Interviewer: The target is the thioredoxin-like domain-containing protein from Paracoccus thiocyanatus.

Target sequence: MYKFCRQSFRLKQLSGPWFAALLVLLAGSWGAAAAELRLLMFEQPGCIYCARWDAEIAPQYPLTDEGKAAPLRRLQFRDPVPPELELDRPVTFTPTFVLLDGNVEAGRLEGYPGEDFFWPLLARLIAGTETAH

Starting antibody Fv: VH: EVQLVQSGAEVKKPGESLKISCKGSGYTSTKYFVSWVRQMPGKGLEWMGFINIEYSTTNYAPSFQGQVTISADKSISTAYLQWSSLKASDTAMYYCAREGNYNFPVGLASWGQGTLVTVSS VL: DIQMTQSPSSLSASVGDRVTITCRASQSIDDDLAWYQQKPGKAPKLLIYAASSLQSGVPSRFSGSGSGTDFTLTISSLQPEDFATYYCQQSFYNPLTFGQGTKVEIK

The two are predicted to dock like this:
């Protein structure tokens, strides 16, 4: 499962016209009903995909609409998960991004697919919380 | 056609500073990671770190952290490797290399010709 | 750091021979492995990425296989221009690391 999720995400989901269609949805969903959201990033030393995310997403993240709606919280993969958090399943892969609505997992991205795919995937997760509210 | 052209060979003395360059051409995007790779005489390849040209953000191999500075000027598609104080043990061939895909790491598809740095008293 | 161990360190073979080089990672790197060819005085050249994907412009006599910790580069019919040193490289962990190299000599 861990290896399959990572390989499938890297190999099968990194190409195609997805990117353009997803970007159109971002502006319409955000401003009306945002919950108290937070984006968890589970990371570890020696994670090259974490280093790539830090190089190209982290500097801009707090300046974006997504980052303002869901501020980043970093957690170490090997540390115990804070007991107040209600995750759908254990984290087995880094980087793993978990969108929290309060303390409850609203969705996740397992892995970092590159800059062009990260943003529309995150926007879909955030839009999903507006529907739930 | 993607090309990486490095600055010419250098002969230096211990304690001197040096900055070598790697200029990219044949593409219009600065959204690439450029790696620096060291090859000591008669030895294998050592990855030193990478830089994202667009954002000038770096990641160093631990053994090179604080030993060199990697930088970029995206306006001229150029990456740099620099030493503030060279040592004789810095004598090596230095390559720059670029990944073939921005979003998915597909290996170092393009390489510069190398810059030979010789540091001797 | 992830140690990449190549075997053999050198070999001699005749034109037309099938050559196999192995690379072992000290931990699983999934399929994030590349193979490079380096000729004396030249920069390395990418042959294989993602363990088994052939780089554009590389002859089809080169192939790669493996996942996890054990990887293989195969040259199906050795040509005179294949005299070189071959390196594997993992890109799953920071720092990226190369194998120590395998020198292939043509008799």
């Amino acid at each position: 499962m861990y290896k399959f999720c990572r390989q499938s995400f890297r190999l099968k989901q990194l190409s195609g016209p997805w990117f353009a269609a997803l970007l159109v949805l971002l502006a319409g969903s955000w401003g009306a009903a945002a919950a108290e959201l937070r984006l968890l990033m589970f990371e570890q030393p020696g994670c090259i995909y974490c280093a790539r995310w830090d190089a190209e997403i982290a500097p801009q993240y707090p300046l974006t609409d997504e980052g303002k709606a869901a501020p980043l919280r970093r957690l170490q993969f090997r540390d115990p998960v804070p007991p107040e958090l209600e995750l759908d399943r254990p984290v087995t892969f880094t980087p793993t991004f978990v969108l929290l609505d309060g303390n409850v997992e609203a969705g996740r991205l397992e892995g970092y697919p590159g800059e062009d795919f990260f943003w529309p995937l995150l926007a879909r997760l955030i839009a999903g919380t507006e529907t739930a509210h | 056609e993607v090309q990486l052209v490095q600055s010419g060979a250098e002969v230096k003395k211990p304690g001197e500073s040096l900055k070598i360059s790697c200029k990219g051409s044949g593409y219009t995007s600065t959204k690439y990671f450029v790696s620096w790779v060291r090859q000591m005489p008669g030895k294998g390849l050592e990855w030193m770190g990478f830089i994202n040209i667009e954002y000038s953000t770096t990641n160093y191999a631990p053994s090179f952290q604080g030993q060199v500075t990697i930088s970029a000027d995206k306006s001229i598609s150029t990456a740099y490797l620099q030493w503030s104080s060279l040592k004789a043990s810095d004598t090596a061939m230095y390559y720059c290399a670029r990944e073939g895909n921005y979003n998915f790491p597909v290996g170092l598809a393009s390489w510069g010709q190398g810059t030979l740095v010789t540091v001797s008293s | 750091d992830i140690q990449m161990t190549q075997s053999p360190s050198s070999l001699s073979a005749s034109v037309g021979d099938r050559v196999t080089i192995t690379c072992r990672a000290s931990q699983s790197i999934d399929d994030d492995l590349a193979w490079y060819q380096q000729k004396p005085g030249k920069a390395p050249k990418l042959l294989i990425y993602a363990a088994s994907s052939l780089q554009s412009g590389v002859p089809s006599r080169f192939s790669g296989s493996g996942s996890g910790t054990d990887f293989t580069l195969t040259i199906s019919s050795l040509q005179p221009e294949d005299f070189a040193t071959y390196y594997c490289q993992q890109s799953f962990y920071n720092p990226l690391t190369f194998g120590q190299g395998t020198k292939v000599e043509i008799k």

Designer: All structures and binding effects here are predicted, not measured.

Interviewer: With H: and L: marking the antibody's sequentially numbered heavy and light chains, and target residues unprefixed, does H:F33S with H:N52E disrupt association?

Designer: Yes, predicted association is badly disrupted, so the start remains the working design. H:F33 in CDR-H1 rests against R52, A55 and E56, while H:N52 in CDR-H2 hydrogen-bonds to E56. The variant has no reliable pose, but serine offers less surface, and glutamate may repel E56.

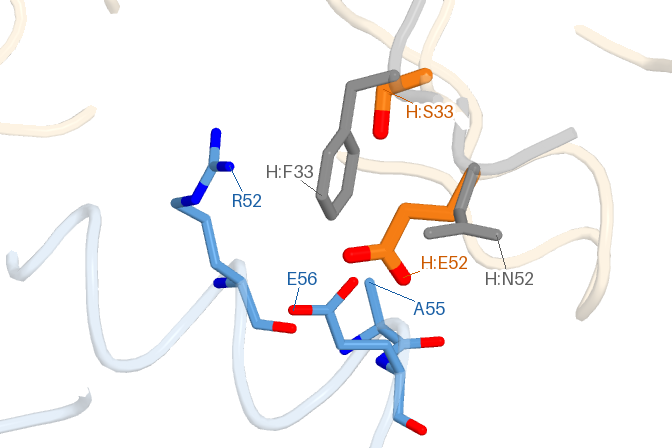
H:F33S and H:N52E laid onto the earlier pose near R52, A55 and E56, with old side chains gray, new ones orange and target residues blue. Throughout, dashed lines are the polar contacts of just the one model drawn; the text follows the consensus of the predictions, so the two can differ.

Interviewer: Is the variant with H:Y102F and H:N103P a tighter or looser binder?

Designer: Neither; predicted affinity is about the same, and the start stays. In CDR-H3, H:Y102 hydrogen-bonds to R52, E56 and E115, and H:N103 to E115 and D116. The pose shifts and neither replacement keeps a steady contact, so those bonds appear dispensable.

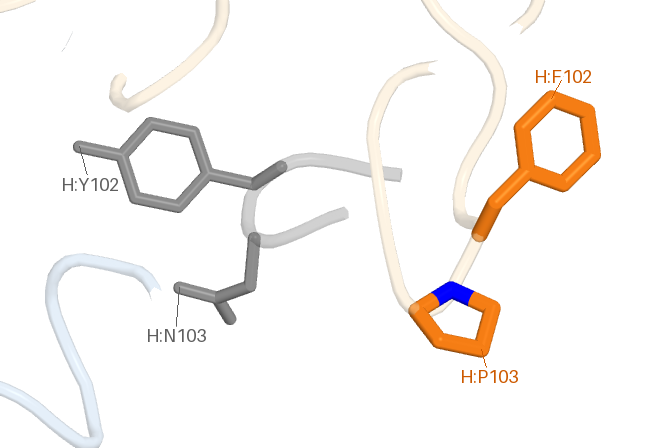
H:Y102F and H:N103P, with the old binder laid onto the new pose and no target residue close enough to draw.

Interviewer: After H:N52R, H:Y55H and H:N59M, does the antibody bind more or less avidly?

Designer: Much less avidly, the predictions say, and no dependable pose emerges. Originally, H:N52 bonds to E56, H:Y55 bonds to Q60 and E115, and H:N59 only grazes I48 and A51. Histidine may lack tyrosine's reach and arginine may crowd CDR-H2, but the effects cannot be separated.

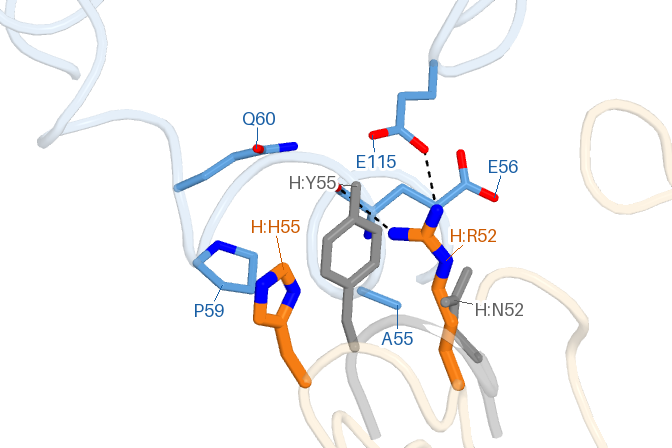
H:N52R and H:Y55H near A55, E56, P59, Q60 and E115.

Interviewer: Before I order H:F33P with H:Y102F, does the pair hurt binding?

Designer: Yes, predicted binding suffers severely, with no trustworthy pose. H:Y102F is tolerated in the second variant, so I suspect H:F33P. Proline removes the ring covering R52, A55 and E56 and may distort the backbone.

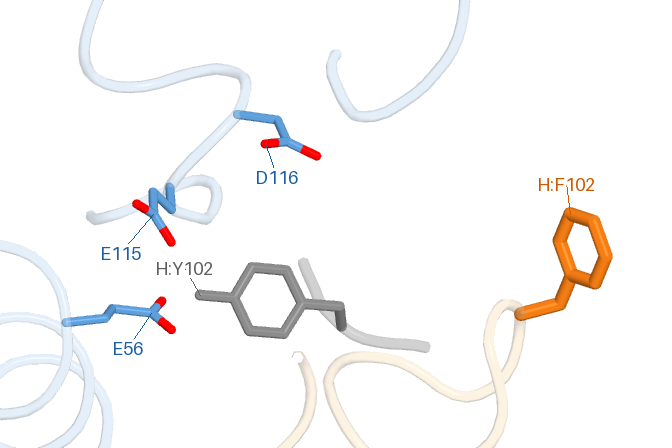
H:Y102F laid onto the earlier pose near E56, E115 and D116.

Interviewer: Does L:D32N with L:L96G weaken or strengthen association?

Designer: It weakens predicted association, so we keep the start. Asparagine in CDR-L1 preserves the hydrogen bond to Y49, though it drops the charge. Glycine in CDR-L3 loses leucine's contact with I48, and L:N94 loses that contact too. Uncovering this hydrophobic side chain is a plausible cost.

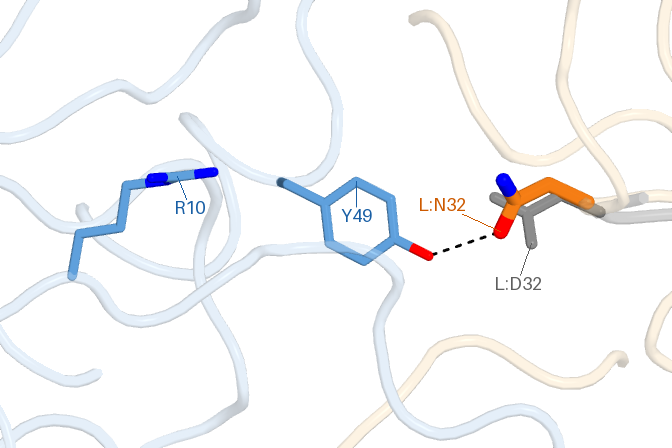
L:D32N near R10 and Y49.

Interviewer: Does H:F33L with L:D30P disrupt association?

Designer: No, predicted association improves, and this becomes the working design. Of phenylalanine's three partners, leucine keeps only R52. The pose shifts: H:N52 trades its E56 bond for contact with A55, H:F50 leaves I48, and H:Y55 loses its Q60 bond. Neither L:D30 nor the proline steadily touches the target. Proline might stiffen CDR-L1, but the contacts do not explain the gain.

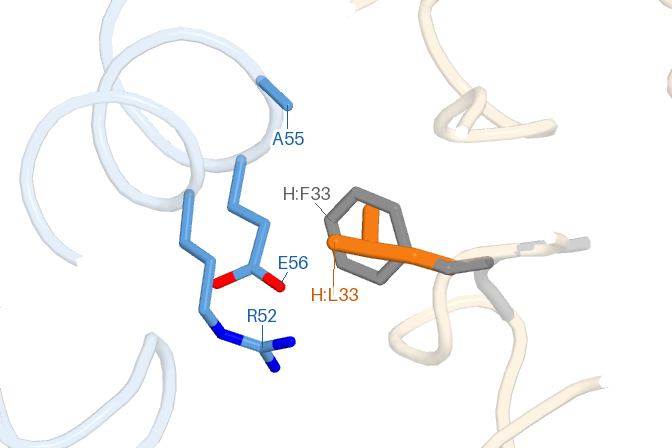
H:F33L near R52, A55 and E56.

Interviewer: Is the variant with L:F92Y and L:Y93W tighter or looser?

Designer: Tighter, as modelled, and it is the new working design. Both old CDR-L3 rings merely brush G46 and I48. Now L:Y92 lies against C5, hydrogen-bonds to the R6 backbone, and forms a backbone-to-backbone bond with I48. L:W93 spreads over C5, Q44, G46 and C47. The added hydroxyl and broader ring probably suit these target loops. K3 also gains salt bridges with L:D31 and L:D32, and contact with H:F104.

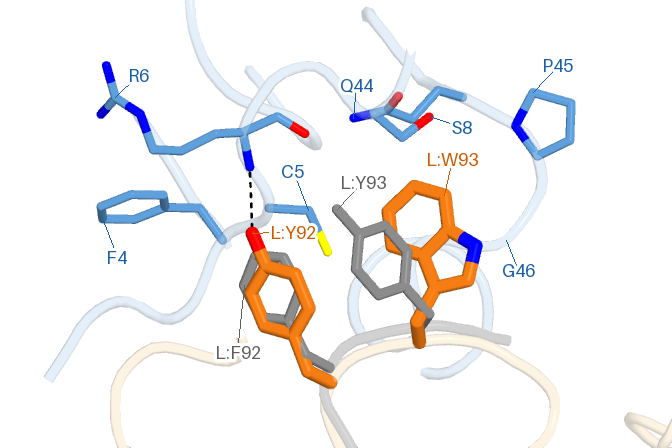
L:F92Y and L:Y93W near F4, C5, R6, S8, Q44, P45 and G46.

Interviewer: After L:Y92F and L:W93E, is binding more or less avid?

Designer: Far less avid, by prediction, and the pose is uncertain. Phenylalanine lacks the hydroxyl that probably reaches R6, while glutamate puts a charge where tryptophan covers uncharged residues. The start also has L:F92, which makes glutamate the stronger suspect.

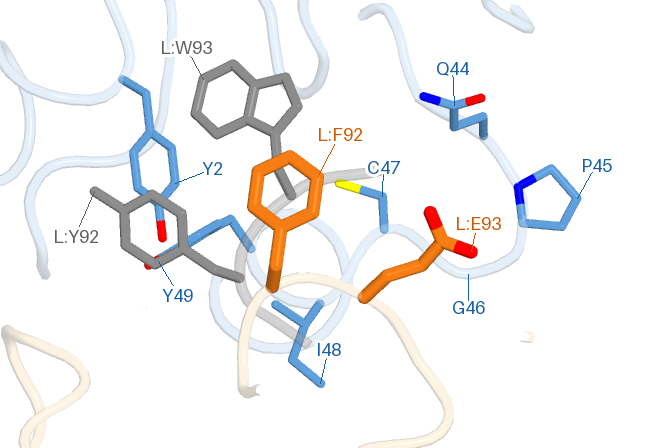
L:Y92F and L:W93E near Y2, Q44, P45, G46, C47, I48 and Y49.

Interviewer: Before I order L:Y92S with L:W93R, do they hurt binding?

Designer: Yes, predicted binding drops sharply, again without a credible pose, so tyrosine and tryptophan stay. Serine's hydroxyl is probably too short to reach R6, and flexible, charged arginine seems a poor substitute for a flat ring over C5 and G46.

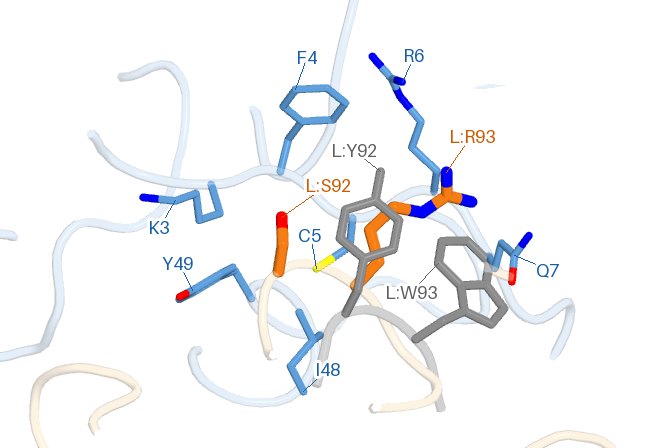
L:Y92S and L:W93R near K3, F4, C5, R6, Q7, I48 and Y49.

Interviewer: Does H:T57N with L:N94S weaken or strengthen association?

Designer: It weakens it in the predictions, so neither is kept. Asparagine moves the CDR-H2 hydrogen bond from the A55 backbone to that of D54, and adds contact with P59. Serine preserves L:N94's backbone bond and packing with G46. Threonine may fit the helix better, but these contacts give no clear cause.

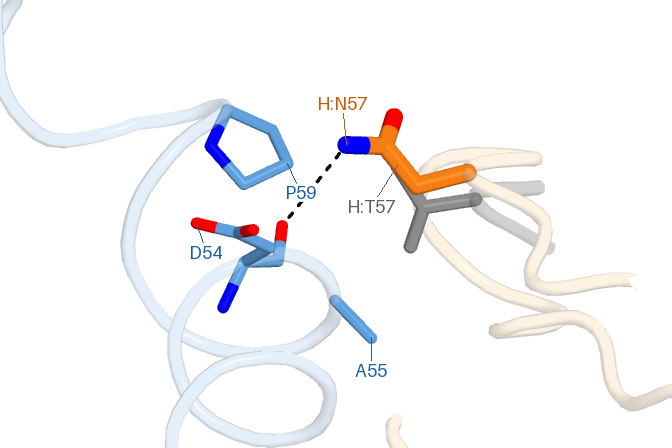
H:T57N near D54, A55 and P59.

Interviewer: Does H:N103P with L:W93Y disrupt association?

Designer: Yes, predicted association falls, and the working design stands. Proline retains asparagine's contact with F117, but tyrosine only skims G46 and I48, giving up tryptophan's broad footprint. H:F104 also loses K3, Y49 and R52. Since H:N103P is tolerated in the second variant, the smaller ring is the likelier cause.

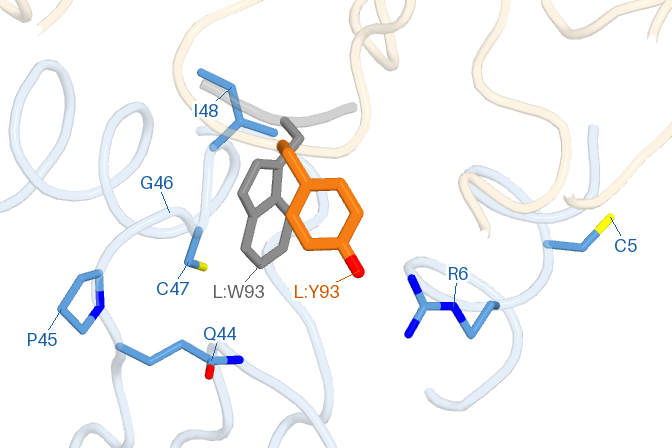
L:W93Y near C5, R6, Q44, P45, G46, C47 and I48.

Interviewer: Is the variant with H:L33F, H:Y102F and H:N103P tighter or looser?

Designer: Tighter by prediction, and all three enter the working design. The restored H:F33 covers A55 and E56 as well as R52. Position H:102 has no steady contact before or after, and H:103 lets go of F117. H:K31 and H:Y55 now engage E115, while H:N52 leaves A55. Wider coverage of the helix may help, but no single replacement can take the credit.

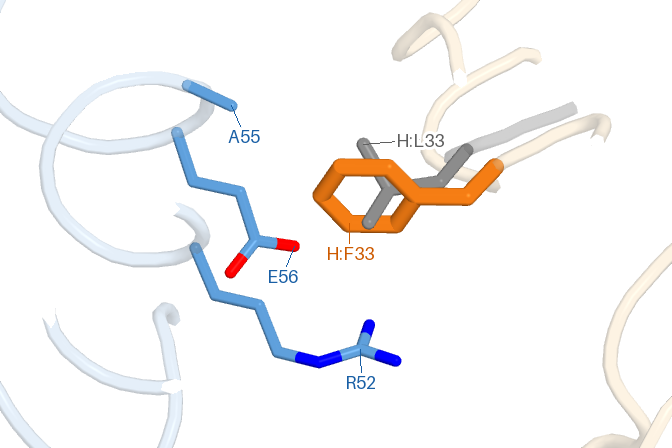
H:L33F near R52, A55 and E56.

Interviewer: After H:F50Y and H:F104V, is binding more or less avid?

Designer: Less avid, it is predicted, so both phenylalanines stay. H:F50 in CDR-H2 sits against I48, which tyrosine scarcely touches. H:F104 in CDR-H3 nestles among K3, Y49, R52, Y112, P113 and G114, whereas valine just grazes K3 and Y49. Valine is probably too small for that site, though either replacement could contribute.

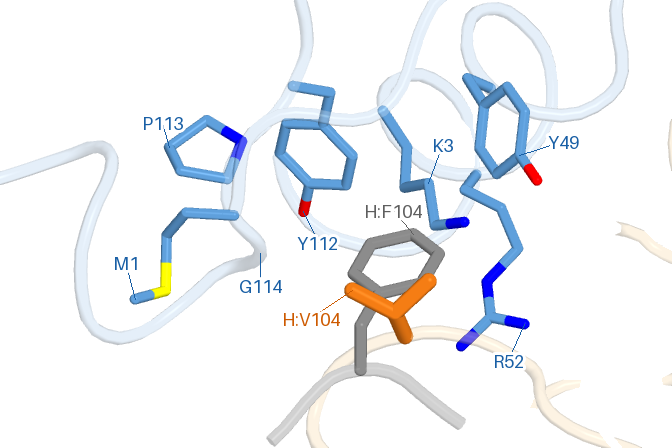
H:F104V near M1, K3, Y49, R52, Y112, P113 and G114.

Interviewer: Before I order H:F50A with L:D32F, do they hurt binding?

Designer: Yes, predicted binding suffers greatly, and we keep the working design. Alanine loses I48. L:F32 touches the target's Y2, Y49 and F93, but forfeits aspartate's K3 salt bridge and Y49 hydrogen bond. The pose shifts, and H:F33 slips off A55 and E56. The new aromatic contacts apparently cannot offset these losses.

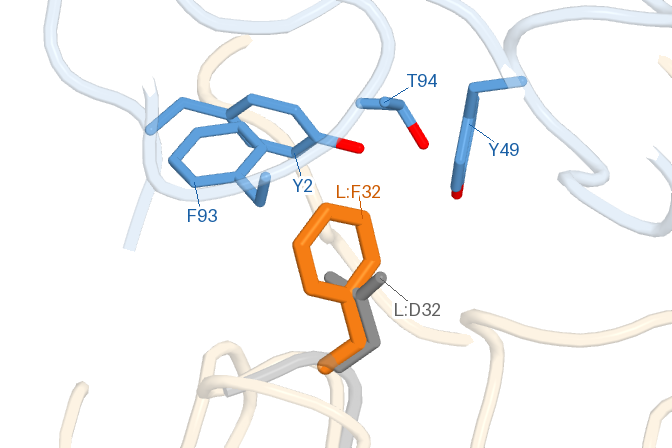
L:D32F near the target's Y2, Y49, F93 and T94, with the old binder laid onto the new pose.

Interviewer: Does H:F33S with H:F104Q weaken or strengthen association?

Designer: It weakens modelled association, and neither is carried forward. Both original rings touch R52 and its surroundings, while neither polar replacement holds a steady contact. H:Y55 also loses its packing against E115. Both sites seem to favor hydrophobic bulk.

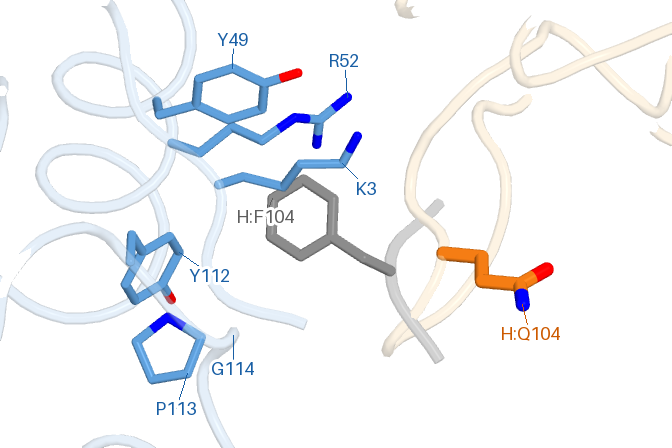
H:F104Q near K3, Y49, R52, Y112, P113 and G114.

Interviewer: Which design is best overall?

Designer: The twelfth variant, which differs from the start by H:Y102F, H:N103P, L:D30P, L:F92Y and L:Y93W. It is predicted to bind far better, with a confidently modelled interface.

Final sequence: VH: EVQLVQSGAEVKKPGESLKISCKGSGYTSTKYFVSWVRQMPGKGLEWMGFINIEYSTTNYAPSFQGQVTISADKSISTAYLQWSSLKASDTAMYYCAREGNFPFPVGLASWGQGTLVTVSS VL: DIQMTQSPSSLSASVGDRVTITCRASQSIPDDLAWYQQKPGKAPKLLIYAASSLQSGVPSRFSGSGSGTDFTLTISSLQPEDFATYYCQQSYWNPLTFGQGTKVEIK

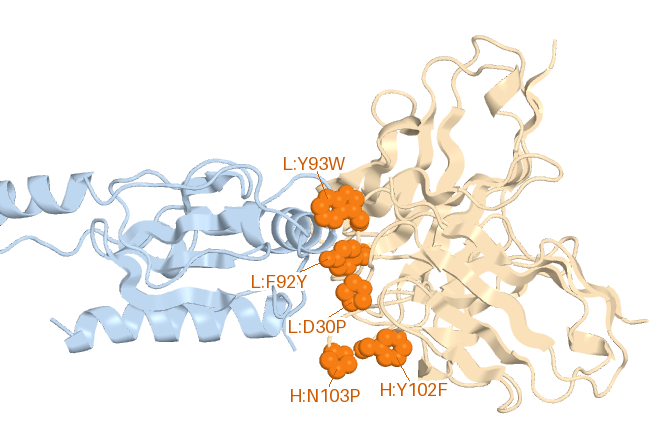
The whole final complex, with the target pale blue, the binder pale orange and side chains that differ from the start as orange spheres.

Interviewer: What does this target want from a binder?

Designer: The predictions favor aromatic surfaces: L:Y92 and L:W93 on the loops around C5 and G46, H:F104 among Y49, R52 and P113, and H:F33 on the R52 to E56 helix, where leucine is also tolerated. I48 is best covered by hydrophobic H:F50 and L:L96.

Polar partners complete the modelled interface. L:D31 and L:D32 pair with K3, H:E99 with R52, and H:K31 with E115. H:Y55 hydrogen-bonds to Q60 and E115, and H:T57 and L:N94 to the target's backbone. H:102 and H:103 need no polar side chains.

The predictions disfavor charge at L:93, serine or proline at H:33, shrinking the other hydrophobic anchors, and losing the acid at L:32. Because every variant combines replacements, these individual preferences remain inferences.